Client: The target is a DinB-like domain-containing protein from the Terrabacteria group, and I want a small protein that binds it. Here are the starting sequences.
Target: MTQRPSRDEYFDYYEQYIGLVGEGSVTEWLTKQLASTTELLSDIPEEQANYRYAEGKWTLKEVIGHISDNERVMSYRLLRIARGDKTPLAGYDQDEFMNGATFQEWSLSQIIEDYISVRRATLALLRGLSDEAWLRIGVANGGNISARALAYIIAGHEIHHLNIVQDKYLGK
Starting binder: MTEEERQKAYQYFMNEYYYMLDEISENSDGLTPEQRKQKKQLAKEFIAEKMKRFFSGEESMESIKADLEAFKAFLFV

The two are predicted to dock like this:
């Protein structure tokens, strides 16, 4: 069972995501999220999935697409670091990624299918990690980060955005 | 300045830059895409200028931290 990363394993910036993840195994969190997020989205009408709660904000589909894009970036970093690769890894800009994306042209079911596929790939990667690999430290965005910190970021980043979805898009 | 100190300072600047980009992207109700782009450009220019002044020795980290807090207050009001 993977323990929570120490504060020296990530930028203070990432505490906003890591701090949202409750007790227990991060792989159990990621597995439960797959089920709960899919269930949350399964009943949303397409019209509501295209809703922007304010001018200049993403639609619900774009928010979910962003969760999947972020997971791809973070799991790529996780893969390299877990394999012992010390190459400094680049950051990304979420608005630039969204400008290059076509999530608005996708159905909600295609957005959900993408999310499921990405999460399953992440879980398969994590299943194969040794205890030592989880603890390895690499460099991303100019700072130290561990493989396990990246797994927690994936989970916490989703929690962050789903809180917004429930509050701003679904009226909760 | 040691290499360790240089790397730590660089990490600080990049960390603050990404905080500002996220805040502009996620917490800027009522801003148009163009207004968000303009704010991101201001944040980029601020960080670039402060990095230049810090690494040239023209400004202390304490002065930069104070200016950053004022800049954030301006940027997000």
């Amino acid at each position: 069972m993977t323990q929570r990363p120490s504060r020296d394993e990530y930028f203070d910036y990432y505490e906003q995501y890591i701090g949202l993840v409750g007790e227990g195994s991060v792989t159990e969190w990621l597995t439960k999220q797959l089920a709960s997020t899919t269930e949350l989205l399964s009943d949303i009408p397409e019209e509501q999935a295209n809703y922007r709660y304010a001018e200049g904000k993403w639609t619900l589909k774009e928010v979910i697409g962003h969760i999947s894009d972020n997971e791809r970036v973070m799991s790529y970093r996780l893969l390299r670091i877990a394999r012992g690769d010390k190459t400094p890894l680049a950051g990304y800009d979420q608005d630039e990624f969204m400008n290059g994306a076509t999530f608005q042209e996708w159905s909600l079911s295609q957005i959900i299918e993408d999310y499921i596929s990405v999460r399953r790939a992440t879980l398969a990667l994590l299943r194969g990690l040794s205890d030592e690999a989880w603890l390895r430290i690499g460099v991303a965005n100019g700072g130290n980060i561990s493989a396990r910190a990246l797994a927690y970021i994936i989970a916490g980043h989703e929690i962050h955005h789903l809180n917004i979805v429930q509050d701003k898009y679904l009226g909760k | 300045m040691t290499e360790e100190e240089r790397q730590k300072a660089y990490q600080y600047f990049m960390n603050e830059y990404y905080y500002m980009l996220d805040e502009i992207s996620e917490n800027s109700d009522g801003l148009t895409p163009e207004q968000r782009k303009q704010k991101k450009q201001l944040a980029k220019e601020f960080i670039a200028e402060k990095m230049k002044r810090f690494f040239s020795g023209e400004e202390s980290m304490e002065s930069i931290k104070a200016d950053l807090e004022a800049f954030k207050a301006f940027l997000f009001v």
What is this target, and where is the site?

Consultant: DinB-like proteins are typically built around a bundle of helices, and the sequence here may be one domain of a longer protein. The site combines helix residues Asp12, Tyr13, Gln16, Gln94 and Asp95, strand residue Gly143, and loop residues Phe11, Ala54, Glu55, Gly56, Lys57, Asp93, Asn141 and Gly142. Everything we discuss, structures and outcomes alike, is computed by a structural model and plausible, but not confirmed by experiment.

Client: Take the first round, Tyr18→Leu, in the binder's first helix. What does Tyr18 touch?

Consultant: Nothing that can be stated, because the model doesn't settle on a reliable placement for the starting design. With the mutation, the binder is far more likely to bind, by the model, and it becomes the incumbent. Leu18 now rests against the target's Phe11 and Tyr13. A likely reason is that a purely nonpolar side chain suits these aromatic neighbors better than one carrying a hydroxyl.

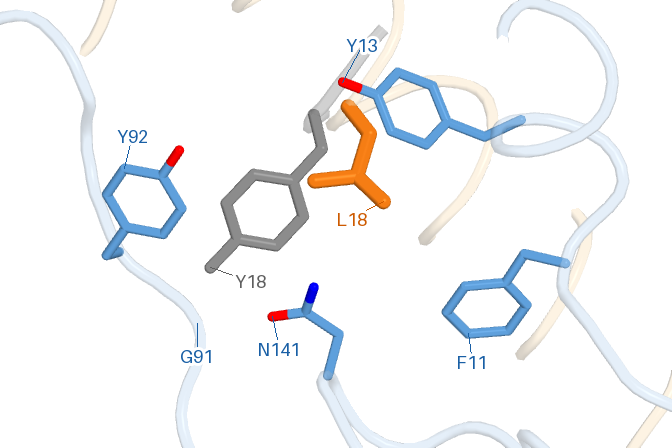
Close-up of Tyr18→Leu, with the old side chain in gray, the new one in orange, and the target's Phe11, Tyr13, Gly91, Tyr92 and Asn141 in blue. Only one of the repeated predictions is pictured each time, with dashes for its possible hydrogen bonds; a bond that most other predictions lack is treated as absent in the text.

Client: Next is Lys40→Arg, in the binder's second helix. Both side chains are positively charged, so does the swap matter?

Consultant: Lys40 lies against the target's Asp93 and forms salt bridges with Asp93 and Asp95. The arginine version ranks worse in the predictions, so Lys40 stays. Arg40 keeps both salt bridges but packs against Asp95 instead of Asp93. Charge can't account for the drop, and the contacts don't clearly explain it.

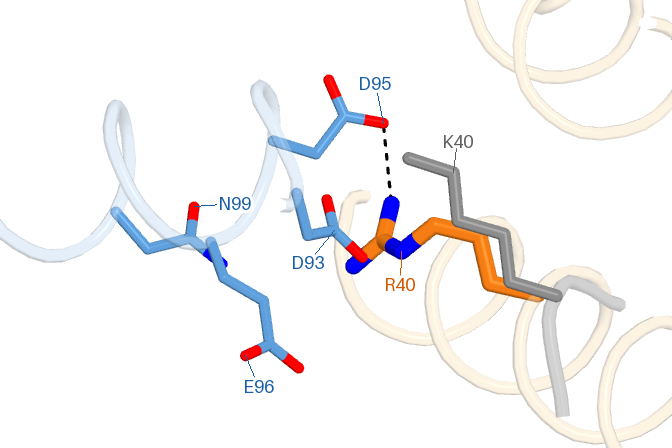
Close-up of Lys40→Arg with the target's Asp93, Asp95, Glu96 and Asn99.

Client: What about Leu18→Arg, at the position where leucine meets the target's Phe11 and Tyr13?

Consultant: Predicted affinity is far lower, and the incumbent keeps Leu18. The model no longer finds a dependable placement, so Arg18 has no contacts to report. Probably a charged side chain is a poor match for a spot where leucine sits against two aromatic residues.

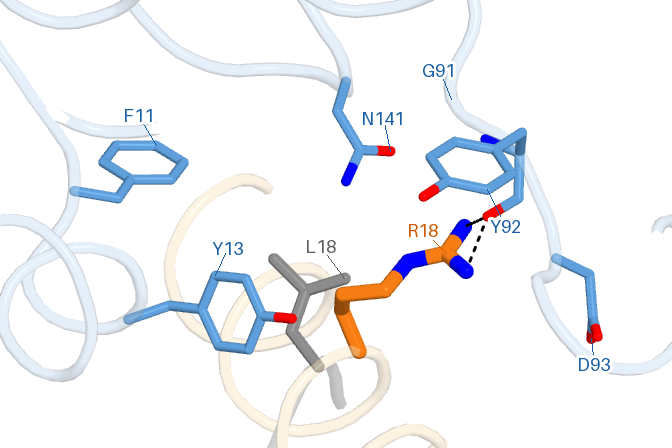
Close-up of Leu18→Arg with the target's Phe11, Tyr13, Gly91, Tyr92, Asp93 and Asn141.

Client: Then Asp22→Ile, further along the first helix. What is the aspartate doing?

Consultant: It hydrogen-bonds to the target's Tyr13 and Gln16 and also packs against Tyr13. The isoleucine variant is a poorer predicted binder than the incumbent, and is dropped. Ile22 still packs against Tyr13, and the binder's Leu18 adds a contact with the target's Tyr14, but both hydrogen bonds at position 22 are gone. That loss is the likely cause, since isoleucine's side chain can't form them.

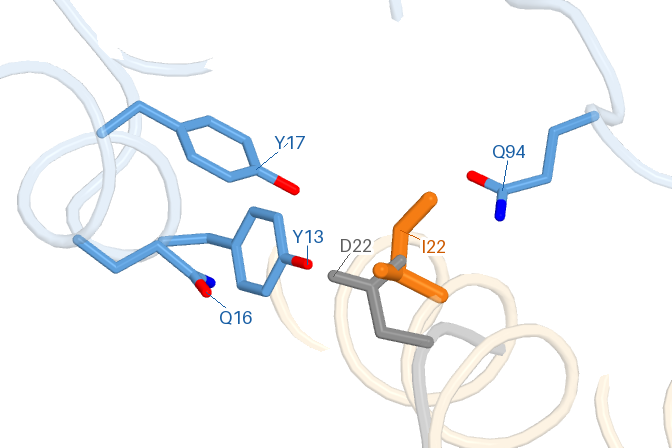
Close-up of Asp22→Ile with the target's Tyr13, Gln16, Tyr17 and Gln94.

Client: Back to the second helix for Lys40→Glu, which reverses the charge facing the target's Asp93 and Asp95.

Consultant: Lys40 has its salt bridges to both of those aspartates. With glutamate, the design is far less likely to bind, by the model, and Lys40 is retained. No trustworthy placement remains. Repulsion between like charges is the natural inference.

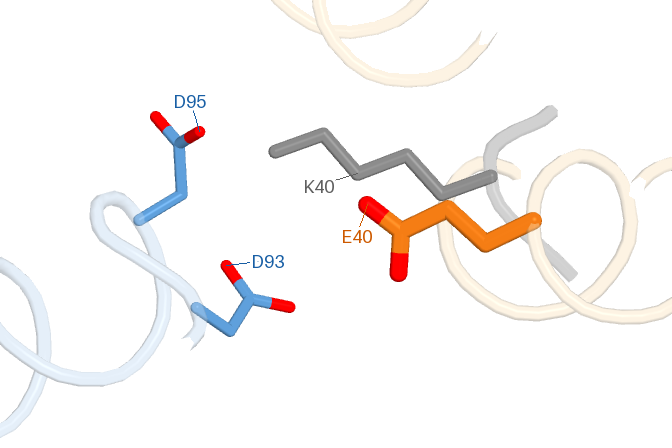
Close-up of Lys40→Glu with the target's Asp93 and Asp95.

Client: And Lys40→His, against the same two target aspartates?

Consultant: The comparison is again with a lysine that packs on Asp93 and bridges to both. The modelled interaction gets weaker, though not as drastically as with glutamate, and the incumbent stands. His40 hydrogen-bonds to Asp93, but neither salt bridge survives. Histidine is often uncharged near neutral pH, which may make it a weaker partner for two acids.

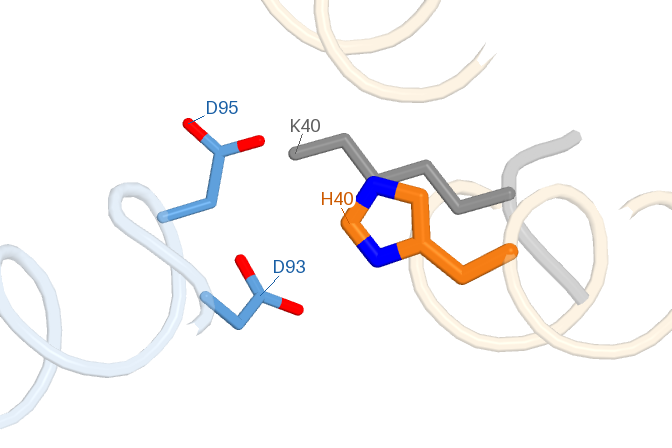
Close-up of Lys40→His with the target's Asp93 and Asp95.

Client: The next round is Asp22→Pro. The aspartate has its hydrogen bonds to the target's Tyr13 and Gln16, so what happens with proline?

Consultant: The design ranks far worse by prediction, and Asp22 remains. The model loses its confident placement altogether, leaving no contacts to compare. Proline tends to disrupt helices, and its side chain can't hydrogen-bond, so either effect could contribute.

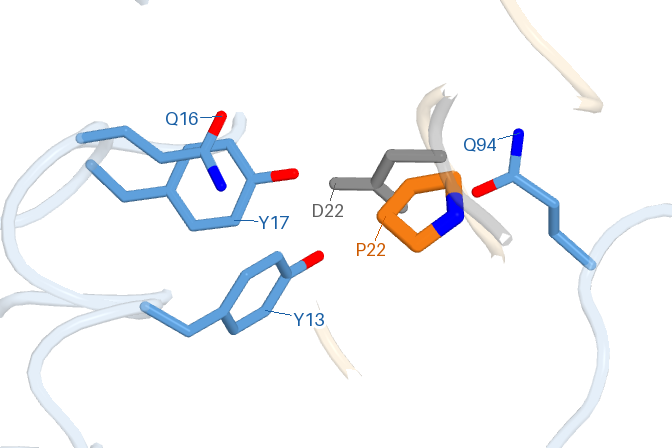
Close-up of Asp22→Pro with the target's Tyr13, Gln16, Tyr17 and Gln94.

Client: Now two mutations together: Leu18→Met and Ser25→Arg, both in the first helix.

Consultant: Leu18 packs on the target's Phe11 and Tyr13, while Ser25 hydrogen-bonds to the target's Asp95. The pair is a better predicted binder, so both mutations carry forward in a new incumbent. Met18 keeps the same two contacts. Arg25 packs on the target's Gln94 in place of serine's hydrogen bond, and the binder's Asn15 now packs on Phe11. This round alone can't say which mutation deserves the credit.

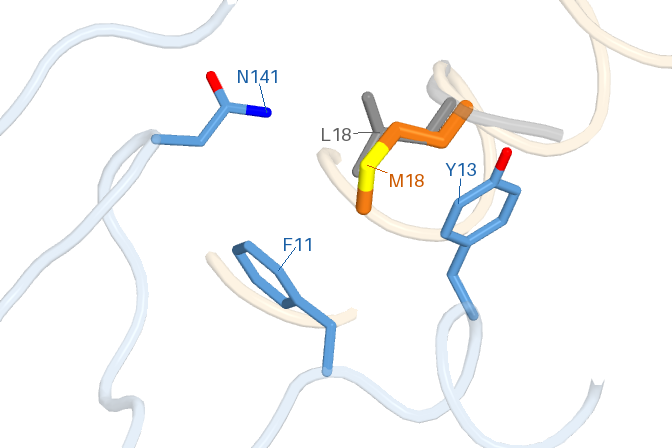
Close-up of Leu18→Met with the target's Phe11, Tyr13 and Asn141.

Client: Consider Met14→Gln, one helical turn before position 18. Met14 packs on the target's Phe11.

Consultant: Predicted affinity is lower, and Met14 stays. Gln14 still packs on Phe11 and even gains a hydrogen bond to the backbone of the target's Asn141. Perhaps a polar side chain beside Phe11 costs more than that bond returns.

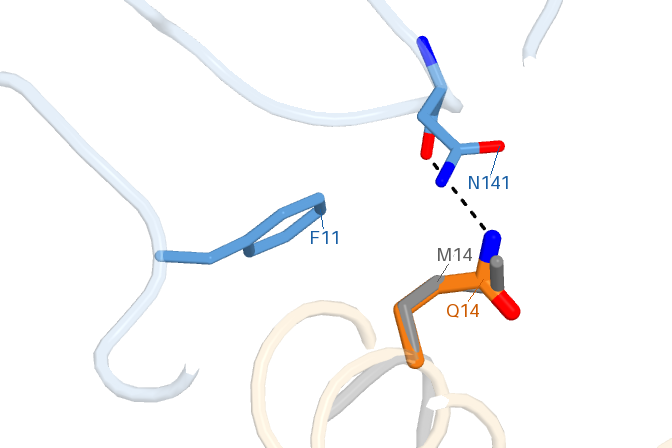
Close-up of Met14→Gln with the target's Phe11 and Asn141.

Client: Another pair: Tyr10→Arg, near the start of the first helix, with Met18→Leu.

Consultant: Tyr10 packs on the target's Gly142, and Met18 on Phe11 and Tyr13. Together the changes rank worse than the incumbent in the predictions, and neither is kept. Arg10 only grazes Gly142, whereas Leu18 holds both of methionine's contacts. Elsewhere in the binder, Met14 picks up the target's Asn141, and Asn15 loses a hydrogen bond to the backbone of Asp12. The weakened contact at position 10 may contribute, but the pair doesn't separate the two effects.

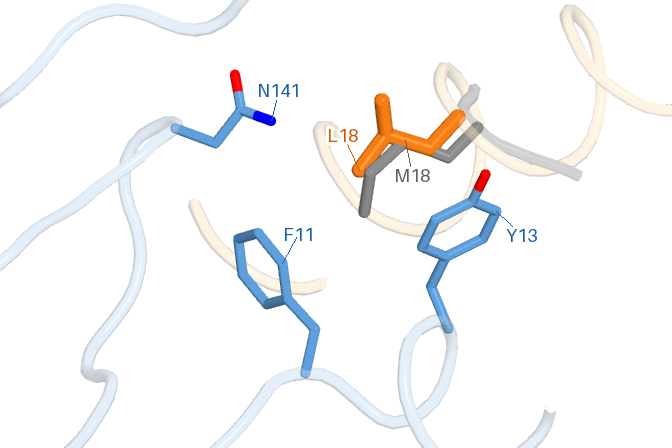
Close-up of Met18→Leu with the target's Phe11, Tyr13 and Asn141.

Client: How about Asp22→Gln with Arg25→Lys?

Consultant: In the incumbent, Asp22 hydrogen-bonds to the target's Tyr13 and Gln16, and Arg25 packs on Gln94. The double mutant is far less likely to bind, by the model, so both original residues remain. It has no reliable placement, hence no contacts for either new side chain. Glutamine lacks aspartate's negative charge, which may matter, but the blame can't be divided between the two.

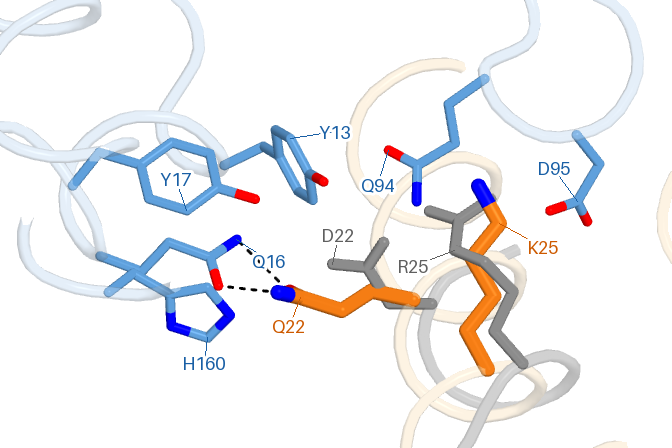
Close-up of Asp22→Gln and Arg25→Lys with the target's Tyr13, Gln16, Tyr17, Gln94, Asp95 and His160.

Client: Then Tyr10→Ser with Asn15→Phe. One side chain shrinks and the other grows.

Consultant: Tyr10 packs on the target's Gly142. Asn15 packs on Phe11 and Asp12 and hydrogen-bonds to the backbone of Asp12 and Tyr13. The modelled interaction gets weaker with the pair, which is set aside. Ser10 makes no lasting contact, while Phe15 packs on the target's Phe11, Tyr13, Tyr14 and Asn141. The whole binder shifts: its Gln11 reaches Gly142 and Gly143 and its Tyr19 hydrogen-bonds to the backbone of Tyr13, but Met14 and Met18 leave Phe11, and Asp29 loses a salt bridge with Lys57. The bulk of Phe15 may drive the shift, though the pairing leaves that open.

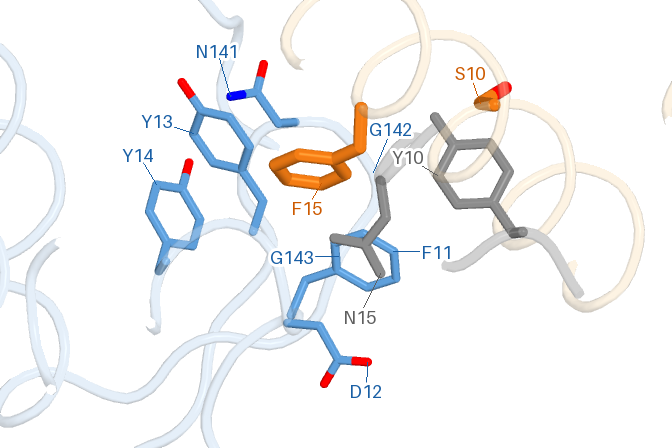
Close-up of Asn15→Phe and Tyr10→Ser with the target's Phe11, Asp12, Tyr13, Tyr14, Asn141, Gly142 and Gly143.

Client: A single mutation next, Gln11→Glu, in the first helix. Gln11 packs on the target's Phe11.

Consultant: The glutamate version ranks better by prediction and becomes the incumbent. Glu11 packs on Phe11 just as glutamine does. The mutation adds a negative charge, but the listed contacts don't show why that helps.

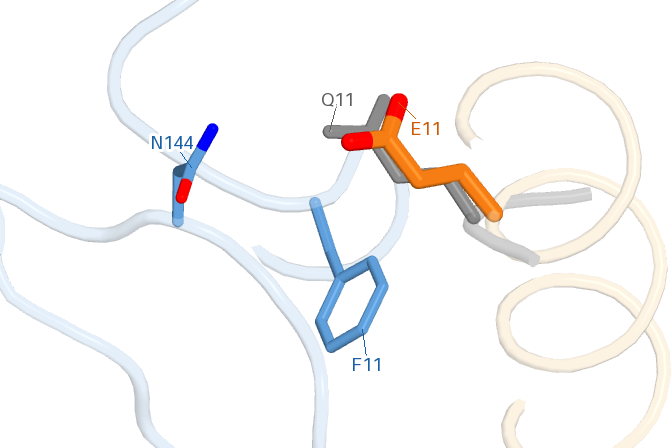
Close-up of Gln11→Glu with the target's Phe11 and Asn144.

Client: What follows from Asn15→Tyr together with Arg36→Tyr, the latter in the second helix?

Consultant: Asn15 has its packing on the target's Phe11 and Asp12 and its hydrogen bonds to the backbone of Asp12 and Tyr13. Arg36 has only a marginal contact with Gly56. Despite two added aromatics, this is a poorer predicted binder, and the incumbent is unchanged. Tyr15 packs on the target's Phe11, Tyr13 and Tyr14, with hydrogen bonds to Tyr14 and the backbone of Asn141; Tyr36 packs on and hydrogen-bonds to Asp95. However, the binder's Met14 and Met18 both lose Phe11. The larger residue at 15 may crowd them out, but the round doesn't isolate it.

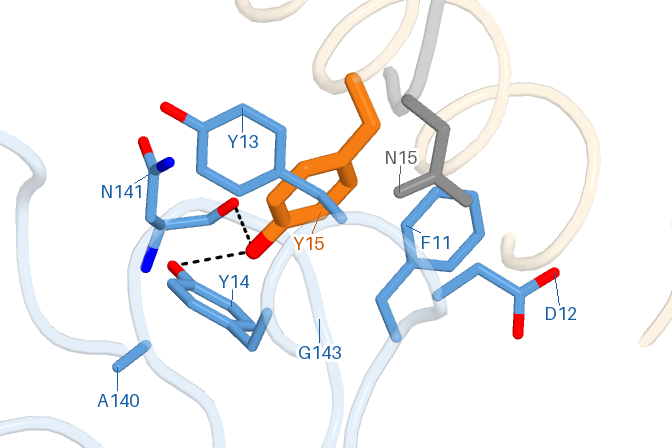
Close-up of Asn15→Tyr with the target's Phe11, Asp12, Tyr13, Tyr14, Ala140, Asn141 and Gly143.

Client: Ser28→Ile is in the loop after the first helix. Does Ser28 do much?

Consultant: Very little: it lightly brushes the target's Lys57. Predicted affinity is essentially unchanged, so the incumbent keeps serine. Ile28 makes the same faint contact. Other binder residues gain some: Tyr10 hydrogen-bonds to the backbone of Asn141, Arg25 packs on Trp58, and Glu26 hydrogen-bonds to His160. Those gains bring no predicted benefit, and position 28 itself probably sits too far out to matter much.

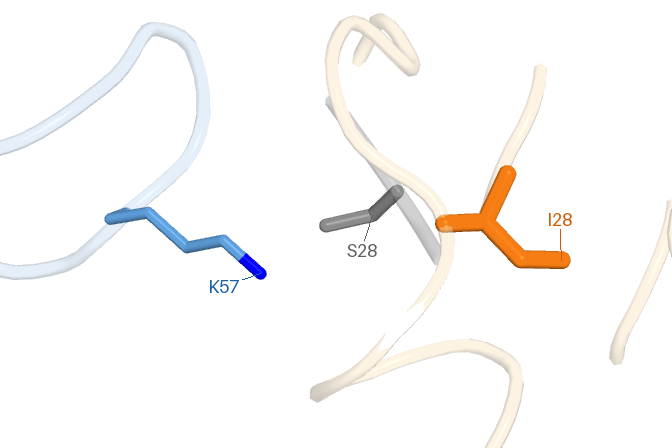
Close-up of Ser28→Ile with the target's Lys57.

Client: Let's look at Met18→Leu by itself, with nothing else changed.

Consultant: Met18 packs on the target's Phe11 and Tyr13. On its own, the return to leucine is less likely to bind, by the model, and methionine stays. Leu18 touches the same two residues, so the contacts don't reveal the difference. Methionine's longer, more flexible side chain may simply fit better here.

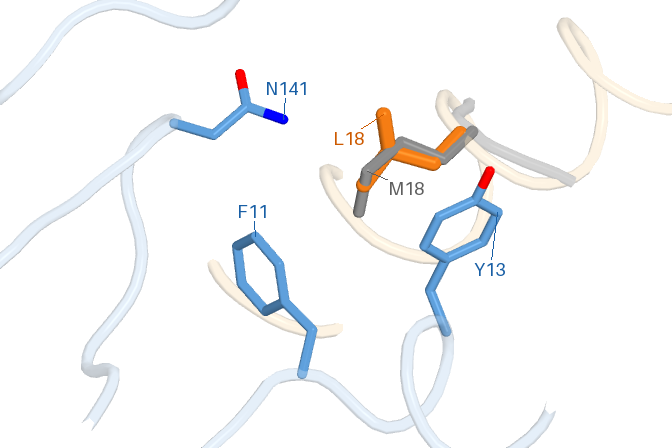
Close-up of Met18→Leu with the target's Phe11, Tyr13 and Asn141.

Client: And Asn15→Ser combined with Met18→Leu?

Consultant: Asn15 again brings packing on the target's Phe11 and Asp12 plus two backbone hydrogen bonds, and Met18 packs on Phe11 and Tyr13. The pair ranks worse in the predictions, and the incumbent holds. Ser15 packs on Tyr13 and hydrogen-bonds to its backbone, but loses Phe11 and Asp12; Leu18 keeps methionine's contacts. The binder's Glu11 gains a hydrogen bond to the backbone of Asn144, and the backbone of Glu26 one to Lys57. Serine's shorter reach may hurt, but leucine alone is already unfavorable, so serine's share is unclear.

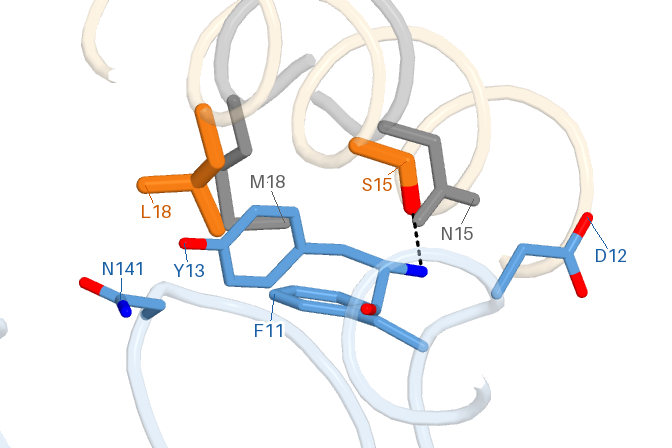
Close-up of Asn15→Ser and Met18→Leu with the target's Phe11, Asp12, Tyr13 and Asn141.

Client: So which design is best overall?

Consultant: The incumbent that arises with Gln11→Glu. It differs from the start by Gln11→Glu, Tyr18→Met and Ser25→Arg, and it ranks far better than the starting design, by the model.
Best design: MTEEERQKAYEYFMNEYMYMLDEIRENSDGLTPEQRKQKKQLAKEFIAEKMKRFFSGEESMESIKADLEAFKAFLFV

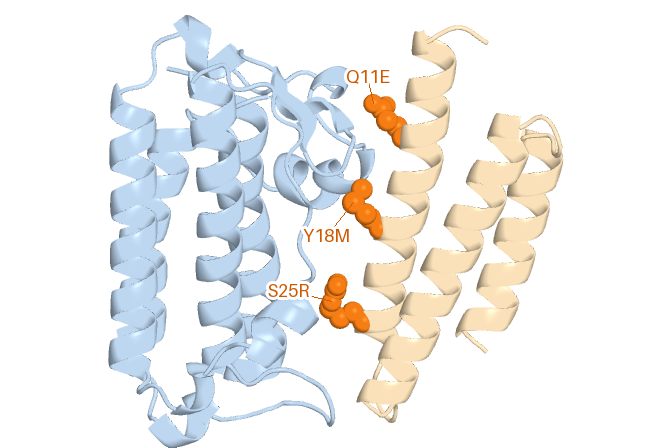
The whole final complex, with the target in pale blue, the binder in pale orange, and the side chains that differ from the start as orange spheres.

Client: What does this target want from a binder, then?

Consultant: The predictions favor a first helix that lays nonpolar side chains against the target's Phe11 and Tyr13. At position 18, methionine is preferred to leucine, and arginine is strongly disfavored. Methionine also does better than glutamine at position 14.

Beside that patch, the predictions favor Asp22, which hydrogen-bonds to the target's Tyr13 and Gln16. Isoleucine weakens the prediction and proline ruins it; glutamine also fails, though only alongside a change at 25. In the second helix, position 40 should carry a positive charge toward the target's Asp93 and Asp95. Lysine is the best option seen, arginine and histidine are worse, and glutamate is the one to avoid.

Other positions call for more caution. Asn15 and Tyr10 look worth keeping, as every design that replaces them is predicted to be weaker, but each replacement comes with another mutation. Glu11 is favored over glutamine without a clear reason from the contacts. Arg25 belongs to a favorable pair, so its own value is unproven, and Ser28 seems free to vary. The broader lesson is that added contacts don't guarantee a better prediction, particularly when a bulky newcomer coincides with the loss of the methionines' hold on Phe11.